Engineer: The target is NAD kinase (nadK) from Syntrophomonas wolfei: MKIILVNNRFKENTEKKAQEIAGQLSALNVEVIIDNGLDEPYAGTVDFIMVLGGDGTMLRAARRYGQRAIPVLGVNMGTVGFLSNIEINELAEYLPLILREEYSLEARMMLEVAVFQQQSLLTRVFCLNELLLRSNSPRMLSFALEISGQKLEPYRGDGLIVSTTTGSTAYSLSAGGPIADPQLDAFIVTPVASHIINKRPLVVSPEREISLHLLEEREAIIGIDGQIKMDFGAENRVLIKRAPHPLLMVNLKAKPFFTSIDRSLQRQ

The starting antibody Fv, numbered sequentially along each chain, is: VH: QVQLVQSGAEVKKPGASVKVSCKGSGYTFTGYYMYWVRQAPGQGLEWIGVINPDSGDTTYNQKFKDRATMTVDKSISTAYMELSRLRSDDTAVYYCARGHEYETYLDYFDLWGQGTLVTVSS VL: DIVMTQSPDSLAVSLGERATINCKSSQSVLYDYDNKNYLTWYQQKPGQPPKLLIYWASYRESGVPDRFSGSGSGTDFTLTISSLQAEDVAVYHCQQYYSTPLTFGQGTKLEIK

A model of the two together, with the target as the first chain:
């Protein structure tokens, strides 16, 4: 059995704990690959991914490995979020179940984001929470949103968020979007400080294609999962689709989403 | 050992072209953005552009867009930068550099080549 | 384009004393979405390429001595060498990576007094 341990090198206590866990797994004849964020993603075949840290570390793991249909377990290291399943002090208790593959999986929709310059693909990324299009100056953006080729009336404001249902409790919520059940597949399209009175958040079928481009020359940026930043200008276009594969999140311990919403949001 | 090794110094006349090479070793070459930066004598650093070595896609500093061409031969883990219509003020040390992040080109550089001096004189 | 301005252009400091180099950007390089300053410091010794010291304004690269520290936010940034050593003689550059074109300060030459 081969496992990837994902940690964040910049979180002081996770690197030491990752080495400890790697030692425990090696003693059980489990091959361990450590991904601390410094190198490119491991390309070889693995059976399981264990994420040591908070939601931010999980977001990076999802971008790196989410399209490979590998079970991913979130292990909380102290900061409670939406994406961890067990606590670090419970790992030893659950480890036998992990090794016997005695757990359930919850599928979480991901976005496929393609950024173009004119007709050329610049980059393609997958993300778990959201794409943000935003002004890179005090000036408002004027931009076009197309949904499956259907042009909406132009947007004017600070920007737009296109999120998954998992991302509905992240930046989309702060911008006025709805909380969505993460078991649903949908896009949530949330304007950021819109100056157009009737631009409401939209919930859109995951089968749609979403396209964004600027209508004026302005300095803008694309943000991905609150962690990746890219320039975006009048020569650029972004296309957003449902990713081919969902993130397969491991459930070892029941975590009732609806009964814990208020508590989870207070801790954000 | 992780390193970037560049081609040797060049002397060119105005109007000519120069092609500088940069070979990456000790890491997965196609997994990181490659940048080109120059430094004129006694001057600061100036970004020329960036290439994705996997796709070949490029973004140039507008100042160089019509004269610079960045390419990659990924079979030999080598990046190239060609600067055409050389002028005396193109005299500089030309560096290749690797970004730390593979998902974006808005980045800082954690690995630099040794530099290639290009002298343009009549 | 974001213009990066360093001060002073050159600096002479006695061994063991504190050296301070400033970098100012023409617009904020703080991205409020991730709350990070997209600012990096490099050291460049004579005849050598630049070497990474500090990223995200304040994070020290692995292997860089503790006497190097970065501080500041938004538009104003500082590199501090708490106790100057002989091997710290170099030109120091700041760089922003908030937007393209990626731009550098003009450099600050640090010498032993």
């Amino acid at each position: 059995m081969k496992i990837i341990l994902v940690n964040n090198r910049f979180k002081e206590n996770t690197e030491k704990k990752a080495q400890e866990i790697a030692g425990q797994l090696s003693a059980l004849n489990v091959e361990v690959i450590i991904d601390n964020g410094l190198d490119e993603p491991y390309a070889g075949t693995v059976d399981f991914i264990m994420v040591l840290g908070g939601d931010g570390t999980m977001l990076r793991a999802a971008r790196r490995y989410g399209q490979r249909a590998i079970p991913v377990l979130g292990v909380n290291m102290g900061t409670v979020g939406f994406l961890s399943n067990i606590e670090i002090n419970e790992l030893a208790e659950y480890l036998p179940l992990i090794l016997r593959e005695e757990y359930s999986l919850e599928a979480r929709m991901m976005l496929e984001v393609a950024v173009f310059q004119q007709q050329s693909l610049l980059t393609r990324v997958f993300c778990l929470n959201e794409l943000l299009l935003r002004s890179n100056s005090p000036r408002m953006l004027s931009f076009a949103l197309e949904i499956s080729g259907q042009k909406l009336e132009p947007y004017r404001g600070d920007g737009l968020i296109v999120s998954t249902t998992t991302g509905s409790t992240a930046y989309s919520l702060s911008a006025g979007g709805p909380i969505a059940d993460p078991q649903l597949d949908a896009f949530i399209v949330t304007p950021v400080a819109s100056h157009i009175i009737n631009k409401r958040p939209l919930v859109v079928s995951p089968e749609r294609e979403i396209s964004l481009h600027l209508l004026e020359e302005r300095e803008a940026i694309i943000g991905i999962d609150g962690q990746i930043k890219m320039d975006f200008g009048a020569e650029n276009r972004v296309l957003i689709k449902r990713a081919p594969h969902p993130l397969l999140m491991v459930n070892l311990k029941a975590k009732p989403f609806f009964t814990s919403i208020d508590r989870s949001l207070q801790r954000q | 050992q992780v390193q970037l090794v560049q081609s040797g110094a060049e002397v060119k006349k105005p109007g000519a072209s120069v092609k500088v090479s940069c070979k990456g070793s000790g890491y997965t070459f196609t997994g990181y953005y490659m940048y080109w930066v120059r430094q004129a004598p006694g001057q600061g650093l100036e970004w020329i552009g960036v290439i994705n070595p996997d796709s070949g896609d490029t973004t140039y500093n507008q100042k160089f867009k019509d004269r610079a061409t960045m390419t990659v031969d990924k079979s030999i883990s080598t990046a190239y930068m060609e600067l055409s219509r050389l002028r005396s003020d193109d005299t500089a040390v030309y560096y290749c550099a690797r970004g730390h992040e593979y998902e974006t080109y808005l980045d800082y550089f954690d690995l630099w080549g040794q530099g290639t001096l290009v002298t343009v004189s009549s | 384009d974001i213009v990066m301005t360093q001060s002073p252009d050159s600096l002479a400091v006695s061994l063991g004393e504190r050296a301070t180099i400033n970098c100012k950007s023409s617009q904020s390089v703080l991205y409020d979405y991730d709350n990070k300053n997209y600012l990096t410091w490099y050291q460049q010794k004579p005849g050598q390429p630049p070497k990474l010291l500090i990223y995200w304004a304040s994070y020290r690269e692995s292997g860089v001595p503790d006497r190097f520290s970065g501080s500041g936010s938004g538009t104003d940034f500082t590199l501090t060498i708490s106790s100057l050593q002989a091997e710290d003689v170099a030109v120091y550059h700041c760089q922003q990576y908030y937007s393209t074109p990626l731009t550098f300060g003009q450099g600050t030459k640090l010498e032993i007094k």

Analyst: Every structure and effect on binding here is computed, not measured.

Engineer: The starting design has no reliable pose to read contacts from. Heavy D57→G with light L102→R: gain, loss, or wash?

Analyst: A large predicted gain, and both changes are kept. Heavy G57 grazes target S120, L121 and L122, while light R102 forms a salt bridge with target D231. Removing a charge beside leucines may help, but the changes can't be credited separately.

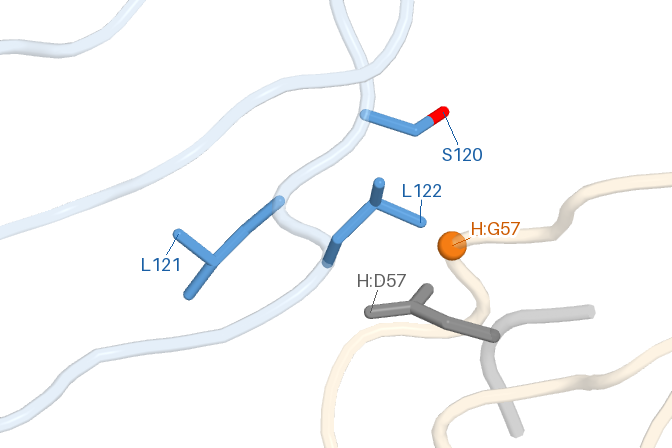
Heavy D57→G near target S120, L121 and L122, with the old side chain gray, the new orange and the target blue. Each close-up shows one of several predicted models, with close polar atoms joined by dashes; only those that persist from model to model count as bonds in the text.

Engineer: Heavy N52 hydrogen-bonds to target L122's backbone, and light R102 pairs with target D231. How do heavy N52→D and light R102→L look for binding?

Analyst: Poor; predicted binding deteriorates sharply. Both interactions vanish, as does heavy Y33's bond to target L122. Aspartate probably can't replace asparagine as a hydrogen-bond donor, though that change isn't isolated.

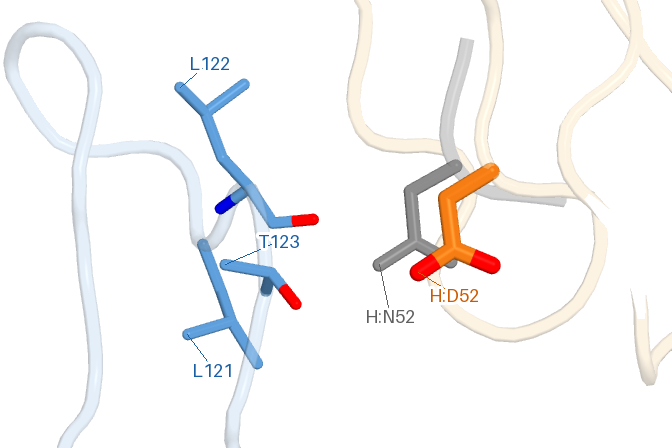
Heavy N52→D near target L121, L122 and T123.

Engineer: Heavy H100 only brushes target R9. Would heavy H100→P, with light R102→L again removing that salt bridge, bind any differently from the best design so far?

Analyst: Yes, far more weakly in the prediction, with no dependable pose. Proline may distort heavy CDR3, but there are no contacts to confirm it.

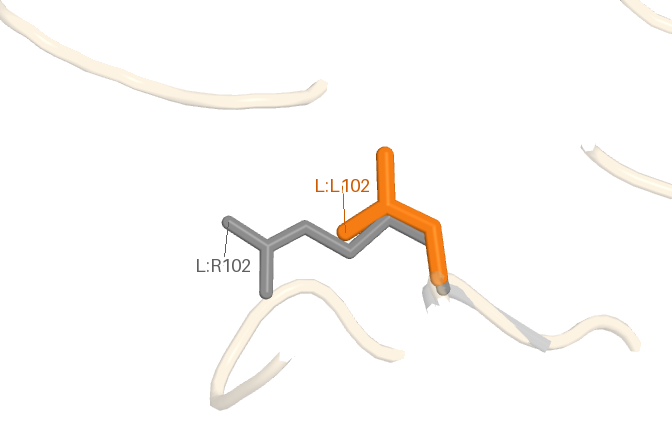
Light R102→L, with the old binder overlaid on the new pose and no target residue nearby.

Engineer: Heavy T58 skims target Q117 and L122. Tell me whether heavy T58→I with light R102→L gains or loses affinity.

Analyst: It gains a great deal of predicted affinity and becomes the best design so far. Heavy I58 still only skims those residues, and light L102 has no stable contact. However, heavy E103 gains a salt bridge with target R63, a backbone bond to T123 and packing on V125, suggesting the interface settles differently. Light R102 is evidently dispensable, which implicates heavy D52 and P100 in the earlier losses.

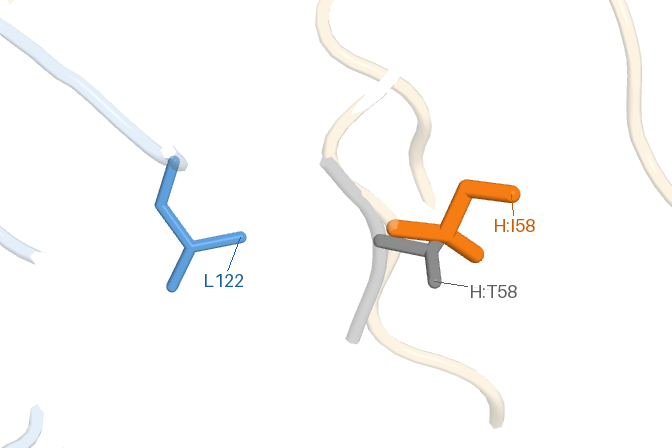
Heavy T58→I beside target L122.

Engineer: Heavy I58 makes only glancing contact, and light E61 nothing lasting. Quick check on heavy I58→T with light E61→Q: gain, loss, or wash?

Analyst: A predicted wash, so neither is kept. Heavy T58 stays marginal and light Q61 stays off the target, which probably explains it.

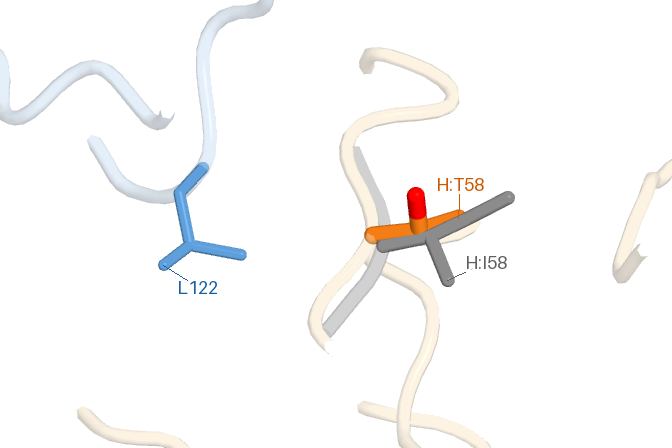
Heavy I58→T beside target L122.

Engineer: Heavy T104 rests against target I228 and bonds to K229's backbone. How does heavy T104→S look, alongside heavy I58→T?

Analyst: Unremarkable, with modelled binding unchanged. Serine loses the packing but keeps the bond, so the hydroxyl may matter more than the methyl. Heavy T58 adds a backbone bond to target S120.

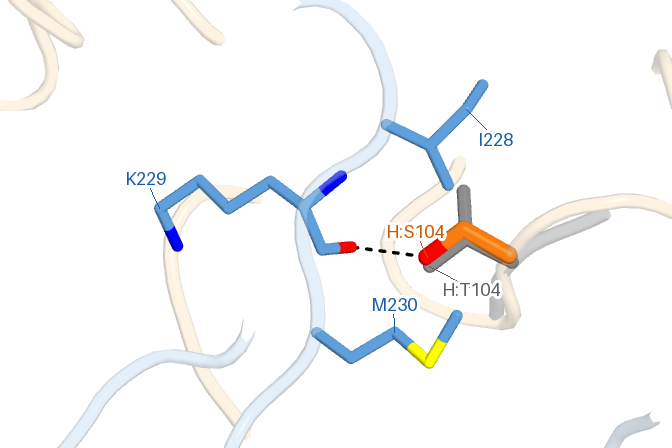
Heavy T104→S near target I228, K229 and M230.

Engineer: Heavy E101 just reaches target I228. Would heavy E101→G with heavy I58→T bind any differently?

Analyst: No, essentially no differently, as computed. Glycine makes no lasting contact. Heavy H100 gains packing on target L38 while heavy E103 leaves target V125, so small shifts may cancel.

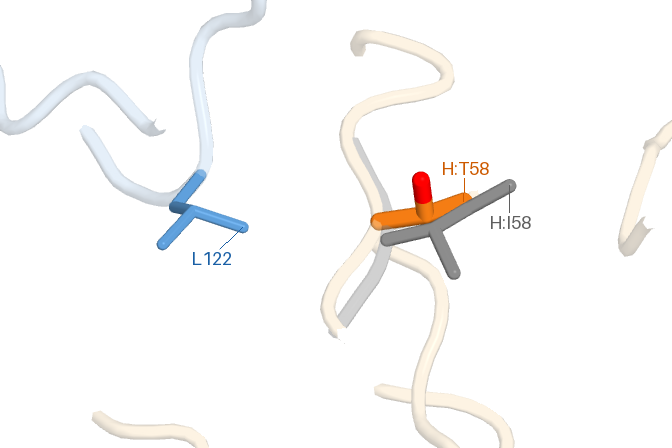
Heavy I58→T beside target L122.

Engineer: Light D32 forms a salt bridge with target R134. Does light D32→S with heavy I58→T gain or lose affinity?

Analyst: It loses a little predicted affinity. That bridge disappears, along with heavy E103's to target R63. Since heavy T58 is tolerated in other variants, the missing negative charge is the likelier cause.

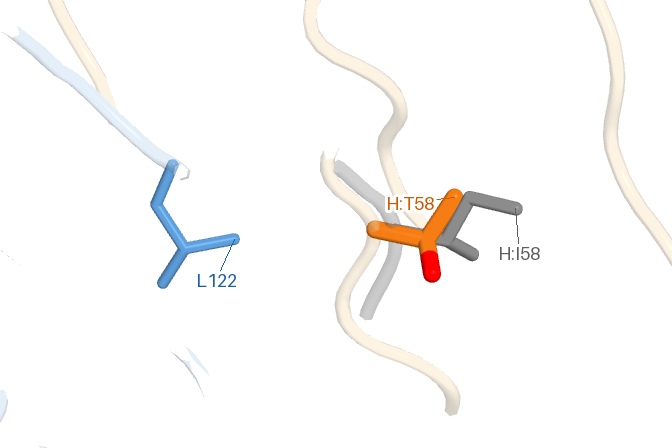
Heavy I58→T beside target L122.

Engineer: Light D34 grazes target G226 and Q227. Light D34→T with heavy I58→T: gain, loss, or wash?

Analyst: A slight predicted gain, and both are carried forward. Light T34 packs against target Q227, perhaps helped by its methyl group, while heavy T58 remains peripheral.

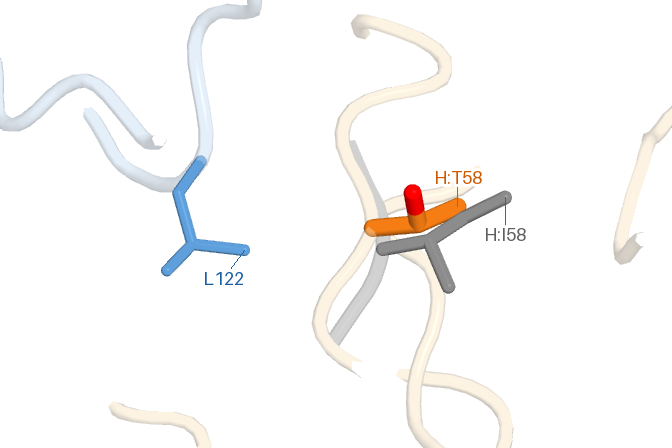
Heavy I58→T beside target L122.

Engineer: Heavy H100 now has no stable contact, while light T34 leans on target Q227. How do heavy H100→W and light T34→D look?

Analyst: Unremarkable; expected binding is about the same. Tryptophan packs against target G37 and L38 and bonds to L38's backbone. Losing light T34's packing and light D32's salt bridge may offset that.

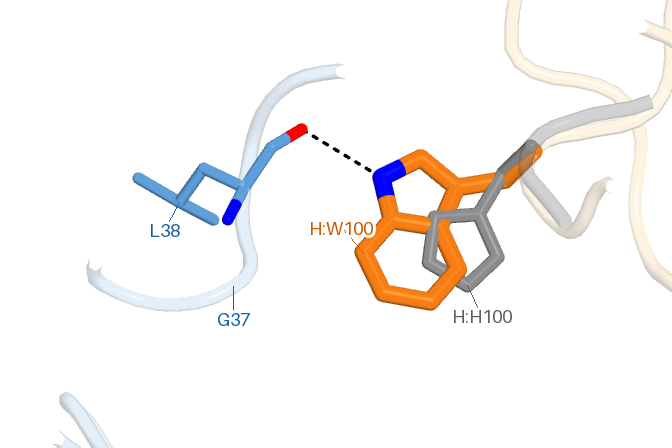
Heavy H100→W near target G37 and L38.

Engineer: Light Y33 lies against target L132, R134 and Y171, and light Y38 against target K229. Would light Y33→W with light Y38→W bind any differently?

Analyst: Yes, more weakly by prediction. Light W33 trades target R134 for E130 and G226, while light W38 stays on target K229. Light T34 and Y55 lose their packing on target Q227 and F10, respectively. The larger rings may displace their neighbours, though either could be responsible.

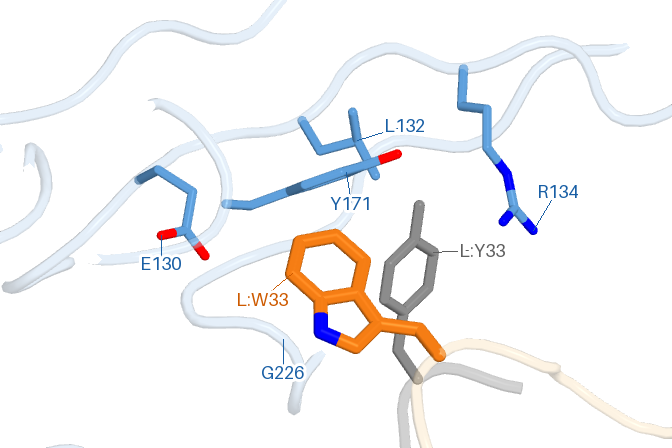
Light Y33→W near target E130, L132, R134, Y171 and G226.

Engineer: Light Y98 meets target K229 through packing and a backbone bond. Tell me whether light Y98→W with light T34→D gains or loses affinity.

Analyst: Neither; predicted affinity holds about level. Tryptophan keeps those contacts, reaches target I221 and hydrogen-bonds to N136, possibly balancing the weakened contact with target Q227.

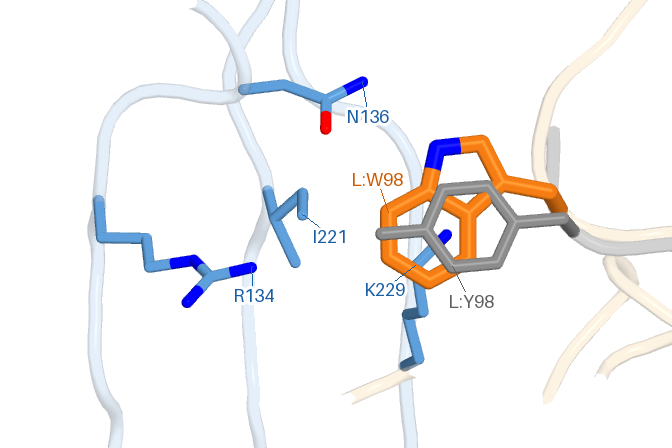
Light Y98→W near target R134, N136, I221 and K229.

Engineer: Light T100 bonds to target D231 through both backbone and side chain. Light T100→Y with light T34→D: gain, loss, or wash?

Analyst: A large predicted loss, leaving no trustworthy pose. Light D34 is tolerated elsewhere, so tyrosine is the suspect, probably too bulky to fit where threonine places its hydroxyl.

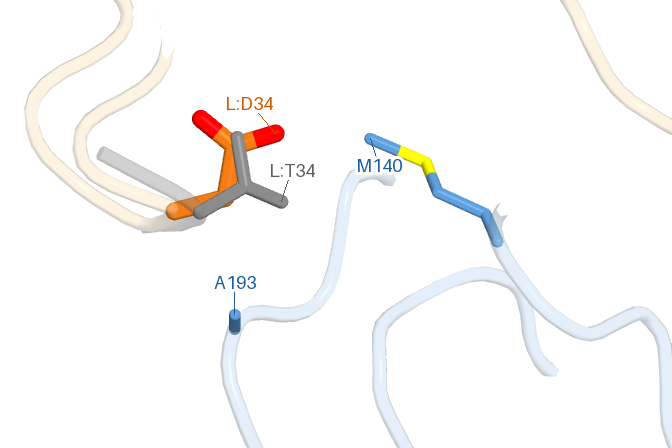
Light T34→D near target M140 and A193, with the old binder overlaid on the new pose.

Engineer: Heavy G31 has no lasting contact. How does heavy G31→R look with light T34→D?

Analyst: Unremarkable, with computed binding about unchanged. Arginine forms a salt bridge with target E40 and packs against P41, but light D34 only brushes target Q227. The effects may cancel.

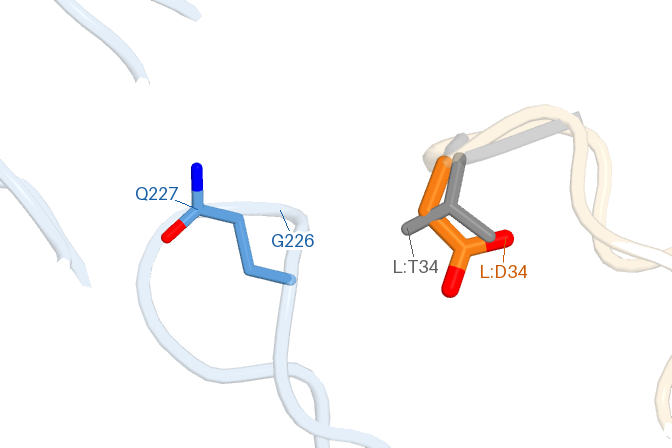
Light T34→D near target G226 and Q227.

Engineer: Which design is best overall?

Analyst: The one carrying heavy D57→G and light D34→T, with a confident pose and far better predicted binding than the start: VH: QVQLVQSGAEVKKPGASVKVSCKGSGYTFTGYYMYWVRQAPGQGLEWIGVINPDSGGTTYNQKFKDRATMTVDKSISTAYMELSRLRSDDTAVYYCARGHEYETYLDYFDLWGQGTLVTVSS VL: DIVMTQSPDSLAVSLGERATINCKSSQSVLYDYTNKNYLTWYQQKPGQPPKLLIYWASYRESGVPDRFSGSGSGTDFTLTISSLQAEDVAVYHCQQYYSTPLTFGQGTKLEIK

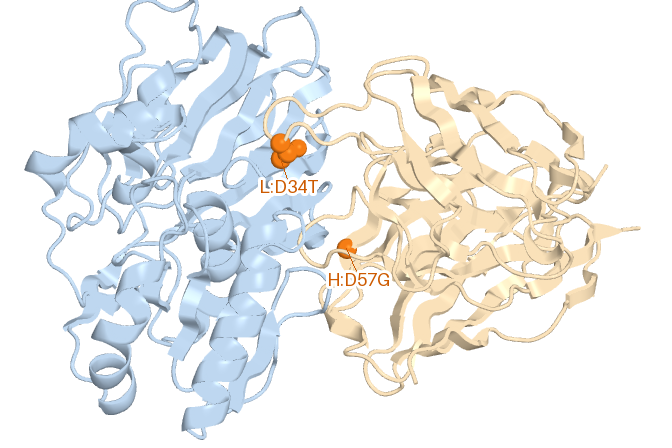
The final complex, with the target pale blue, the binder pale orange and the changed side chains as orange spheres.

Engineer: What does this target want from a binder?

Analyst: The predictions favor hydrogen bonds and packing along its strands. Heavy Y33, N52 and S55 offer donors to the backbone of target L121 and L122, with glycine apparently preferable to aspartate nearby at heavy 57. The target's I228 to D231 stretch takes small hydroxyl side chains at heavy 104 and light 100, plus aromatic or hydrophobic packing from heavy Y105 and L106 and light Y31, Y38 and Y98. Acidic heavy E103 and light D32 pair with target R63 and R134, and threonine at light 34 seems mildly helpful.

They argue against aspartate at heavy 52, proline at heavy 100, tyrosine at light 100 and paired tryptophans at light 33 and 38, all inferred from combined changes. Extra contacts from heavy R31, heavy W100 or light W98 bring no net predicted gain when light T34 is given up.